Changing a nanobody against a Marinomonas alpha-beta barrel protein

The target is a stress responsive alpha-beta barrel domain-containing protein from Marinomonas mediterranea.

Target sequence: MLQHYVVLKYQPETPESHINEFIARMRTLEKEIEHVKYLEIGRDELKEGRSWDLILIMKFESLDSLRAYQEHPKHQDIMRFNGVYVDNIAAIDYTI

Starting nanobody, numbered sequentially along the chain: EVQLVESGGGLVQAGGSLRLSCVASGITVETSVIAWYRQPPGNERDWVATIFDDEIRYADSVKGRFTVSRDNAKNTLYLQMNSLEPEDTATYYCWDLLNKIWGQGTLVTVSS

Binding was never measured, and all structures and outcomes here are computed predictions.

1. R57E is computed to be strongly unfavorable. In the starting design, R57 in the binder's CDR2 hydrogen bonds to the target's Q11 and packs against its V84 and Y85. Glutamate is shorter and reverses the charge, and the model no longer places the nanobody with confidence.

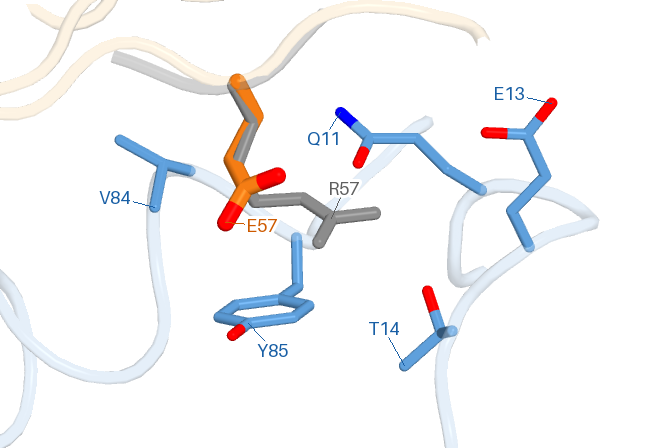
R57E laid onto the earlier pose near target Q11, V84 and Y85, with the old side chain gray, the new one orange and target residues blue. In every panel, a dashed line is a polar contact in that particular model; the text goes by what most predictions agree on, which may be fewer bonds.

2. R57D also greatly reduces predicted binding, leaving no reliable pose. Like glutamate, aspartate cannot donate a side-chain hydrogen bond to the target's Q11. The two mutants suggest that this site suits arginine's donor groups and long stem.

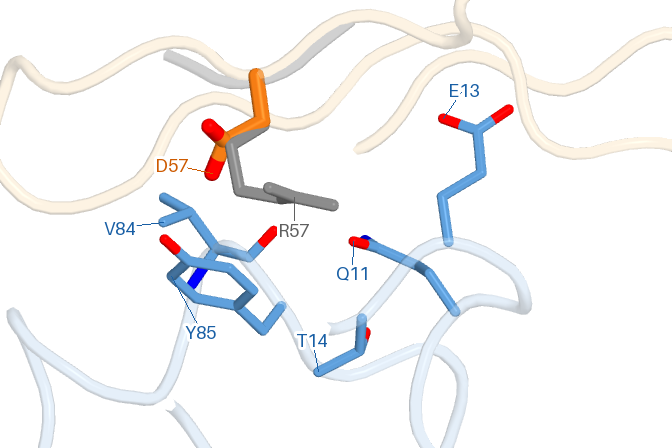
R57D laid onto the earlier pose, with target Q11, E13, V84 and Y85.

3. The CDR2 mutant T50N/I51R/F52L is a much poorer predicted binder. T50 hydrogen bonded to the target's Q11 and packed on V84, I51 only grazed V84, and F52 lay against the target's M79 and R80. The mutant has no dependable pose, and the damage cannot be assigned to any one change.

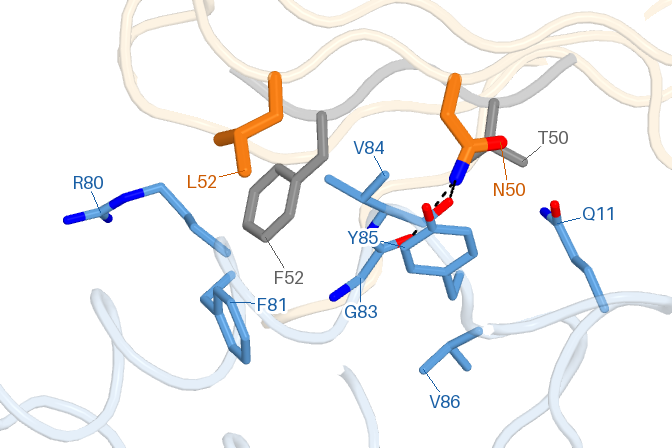
T50N and F52L beside target Q11, R80 and V84.

4. With L98M, the modelled interface improves, and this mutant becomes the running best. L98 in CDR3 rested against the target's I89, whereas the more flexible methionine hardly reaches it. The contacts do not explain the gain.

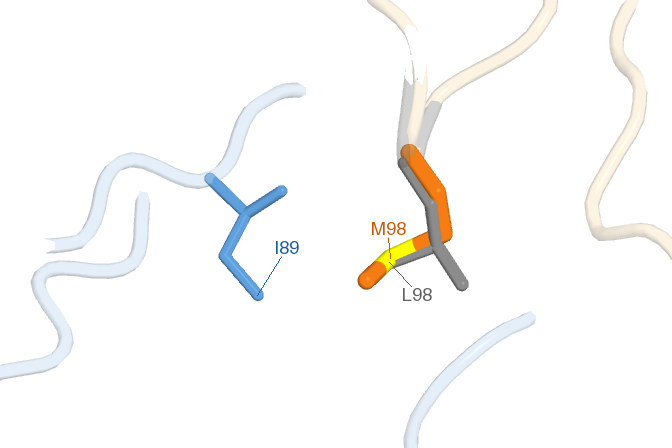
L98M next to target I89.

5. T50V/I51V/R57Y is expected to reduce affinity sharply. Valine lacks the hydroxyl of T50, and tyrosine replaces the arginine, so both CDR2 hydrogen bond partners of the target's Q11 are altered at once. No convincing pose emerges. That fits an important polar anchor at Q11, though the three changes are not separated.

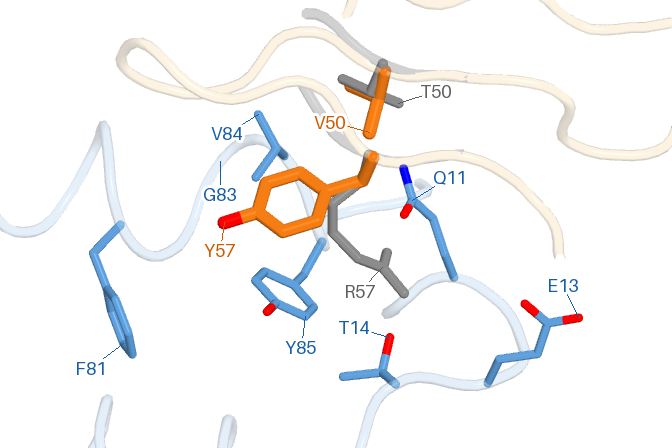
R57Y and T50V laid onto the earlier pose, near target Q11, V84 and Y85.

6. T31D/F52Y/E55Q/L97F is a better predicted binder, and all four changes are carried forward. The pose shifts. In CDR3, L97 touched the target's V86, N88 and I89, while F97 reaches its helix at M79 and G83 and retains V86. Y52 covers target R80 and V84 instead of M79 and R80, Q55 keeps the glutamate's contact with V84, and D31 in CDR1 now brushes R80. Elsewhere, the binder's V33 settles on target R80 and G83, and its M98 meets Q76. Binder D53 stops packing on target R80, and binder D60 loses its packing and backbone hydrogen bond with target E13. Broader coverage of the helix may explain the gain, which belongs to the set as a whole.

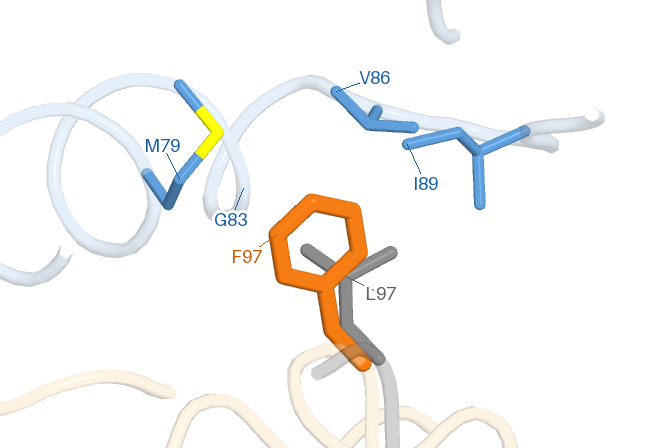
L97F with the old binder laid onto the new pose, beside target M79, G83, V86 and I89.

7. Predicted binding is greatly reduced by M98W. In the running best, M98 lies along the target's helix against Q76, M79 and R80. With tryptophan the pose becomes uncertain, perhaps because a rigid double ring cannot follow that surface as methionine does.

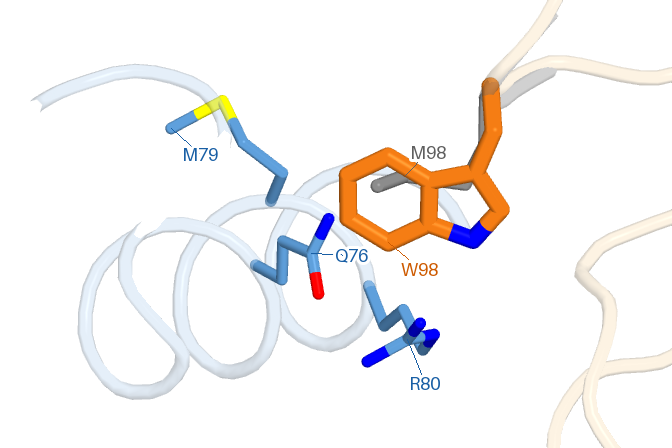
M98W laid onto the earlier pose, with target Q76, M79 and R80.

8. Y52W makes the modelled interface deteriorate markedly. Tyrosine spanned the target's R80 and V84, but tryptophan keeps only V84. The binder's R57 gains a hydrogen bond to the backbone of target V84, which does not make up the difference. The larger ring seems to fit poorly against R80.

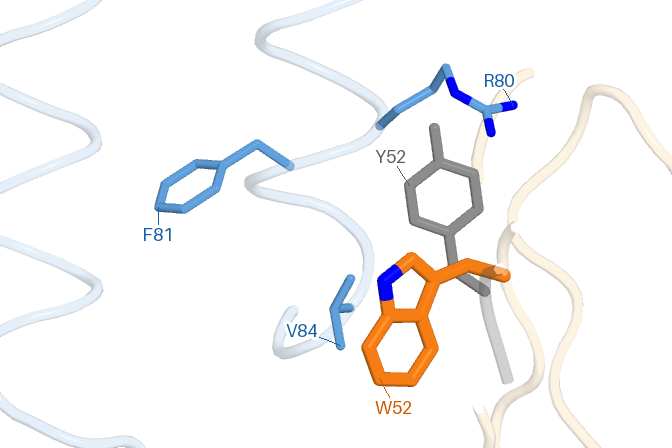
Y52W near target R80, F81 and V84.

9. V33S is computed to be highly unfavorable. V33 in CDR1 packs on the target's R80 and G83, where the absence of a glycine side chain allows a close approach to the helix. Serine is smaller and polar, and the model cannot settle on a pose, suggesting that a compact nonpolar group is needed here.

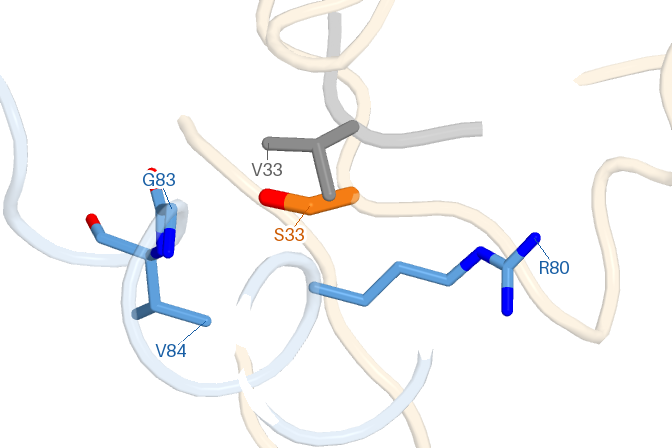
V33S beside target R80, G83 and V84.

10. M98N yields a far poorer predicted binder, with no trustworthy pose. Asparagine is short and polar, so it probably cannot reproduce methionine's packing across the target's Q76, M79 and R80. Tryptophan's result shows that added bulk is no substitute either.

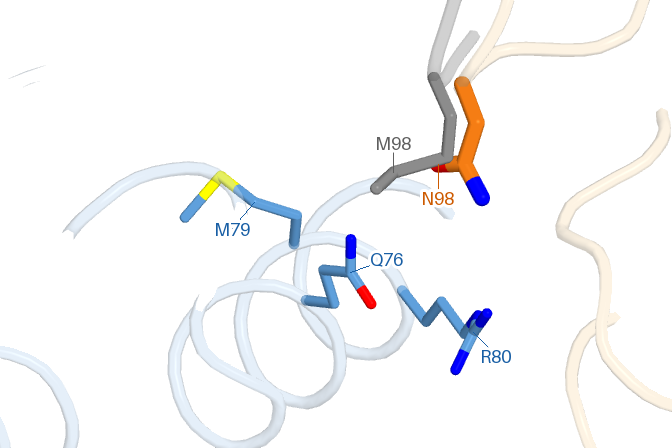
M98N with target Q76, M79 and R80.

11. For D31E/V33D/K100T, a large loss of affinity is predicted. D31 only skimmed the target's R80, V33 packed on R80 and G83, and K100 in CDR3 lay against the target's I89. The mutant cannot be positioned reliably. V33D is a plausible culprit, since serine was also poorly tolerated there, but the other changes may contribute.

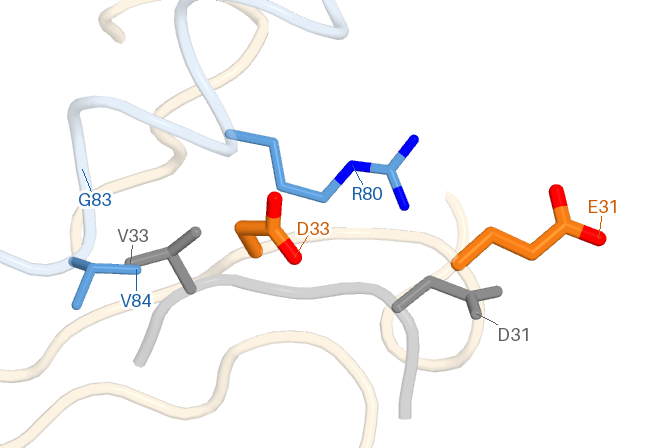
V33D and D31E near target R80, G83 and V84.

12. The modelled interface deteriorates severely with Y52F/W95H/K100I. F52 preserves the tyrosine's packing on the target's R80 and V84. In CDR3, however, H95 loses the tryptophan's contact with target D87, and I100 loses the lysine's contact with target I89. The binder's framework residue Y37 also gives up its hydrogen bond to the D87 side chain. Binder D31 gains a backbone hydrogen bond to target R80, and binder R57 now packs on target Q11. The losses cluster on the target's strand, a possible explanation that singles out no one change.

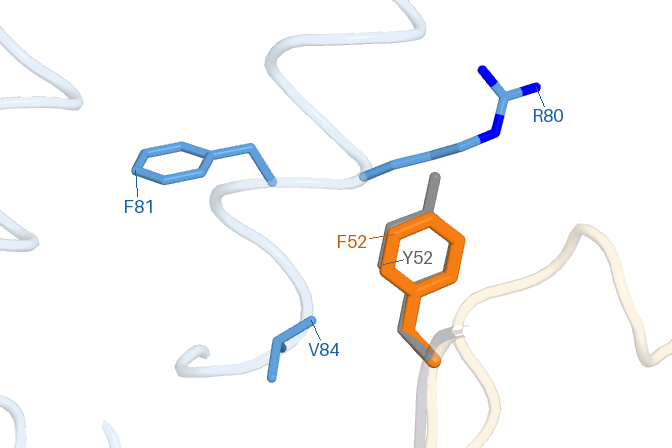
Y52F beside target R80, F81 and V84.

13. K100Q is expected to enhance affinity and joins the running best. Glutamine packs on the target's I89 just as lysine did, so the contacts leave the gain unexplained. One possibility is that an unbranched side chain without a charge sits more comfortably beside this hydrophobic residue.

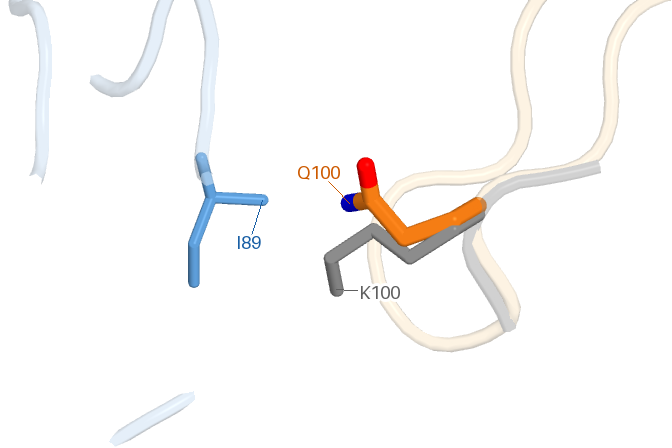
K100Q next to target I89.

14. F97L, which restores the starting residue, reduces predicted binding. F97 touches the target's M79, G83, V86 and I89, whereas leucine keeps G83 and V86 but misses the other two. This isolates one change from mutant 6 and suggests that the ring helps by bridging the target's helix and strand.

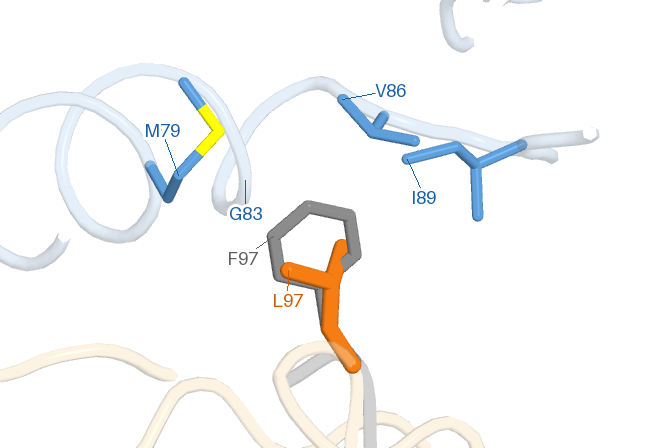
F97L with target M79, G83, V86 and I89.

15. M98Y is computed to be very unfavorable. Tyrosine hydrogen bonds to the target's Q76 and the backbone of its Q70, and still packs on Q76 and M79, but it loses methionine's contact with R80. New hydrogen bonds evidently do not guarantee a better prediction. Along with tryptophan and asparagine, this points to a preference for a flexible nonpolar chain.

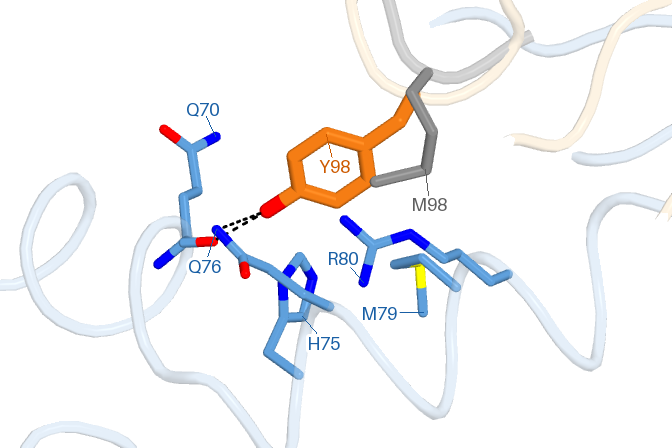
M98Y near target Q70, Q76, M79 and R80.

16. Predicted binding is improved by D53G/W95K/N99S, which becomes the running best. Binder positions 53 in CDR2 and 99 in CDR3 have no lasting target contact before or after. W95 lightly touched the target's V86 and D87, and K95 lightly touches D87 and N88. The binder's Y37 again loses its hydrogen bond to the D87 side chain, so that bond appears dispensable. Lysine may complement the aspartate's charge, but the contacts offer no clear explanation and no change is isolated.

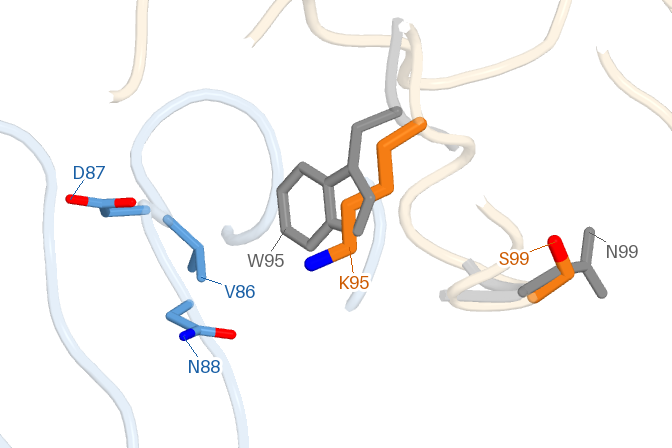
W95K and N99S near target V86, D87 and N88.

17. F97E is expected to reduce affinity drastically. It puts a carboxylate where the ring packed on the target's nonpolar M79, G83, V86 and I89, and no credible pose remains. The order of phenylalanine, then leucine, then glutamate is consistent with a site that rewards a broad hydrophobic surface.

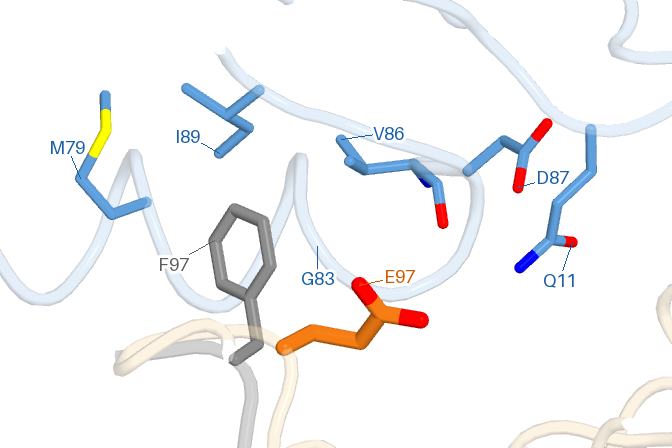
F97E with target M79, G83, V86, D87 and I89.

The best design overall is mutant 16, which carries T31D/F52Y/D53G/E55Q/W95K/L97F/L98M/N99S/K100Q relative to the start. It is a far better predicted binder than the starting nanobody, and its interface is modelled with confidence.

Final sequence: EVQLVESGGGLVQAGGSLRLSCVASGITVEDSVIAWYRQPPGNERDWVATIYGDQIRYADSVKGRFTVSRDNAKNTLYLQMNSLEPEDTATYYCKDFMSQIWGQGTLVTVSS

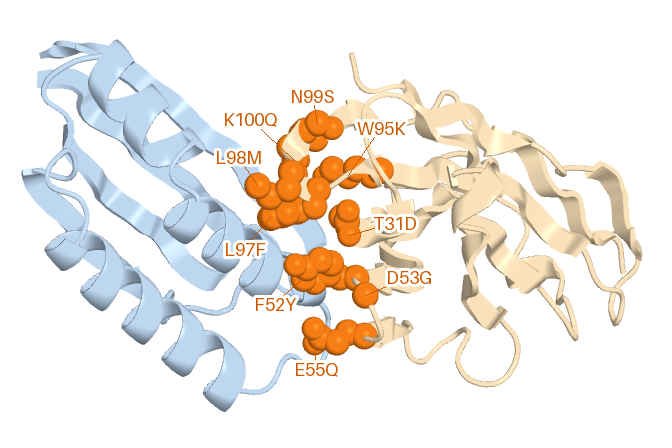
The whole final complex, with the target pale blue, the binder pale orange and side chains that differ from the start as orange spheres.

For this target, the predictions favor close, mostly nonpolar packing on the helix from Q76 to Y85, flanked by hydrogen bonds. On the binder, that means a compact valine at 33 over target R80 and G83, a phenylalanine at 97 reaching from target M79 to I89, and a flexible methionine at 98 along target Q76, M79 and R80. Position 52 suits a single aromatic ring across target R80 and V84, with tyrosine in the best design.

The favored polar anchor is the binder's R57, which hydrogen bonds to target Q11 and the P12 backbone while packing on V84 and Y85. Binder T50 also bonds to Q11, though it was never changed alone. From the framework, W47 packs on target Q11 and P12, and Y37 bonds to the backbone of target D87. Beside target I89, neutral glutamine at binder position 100 is preferred to lysine.

The predictions argue against acidic residues at binder positions 57 and 97, small polar residues at 33 and 98, tryptophan at 52, and large aromatic rings at 98, even one that adds hydrogen bonds.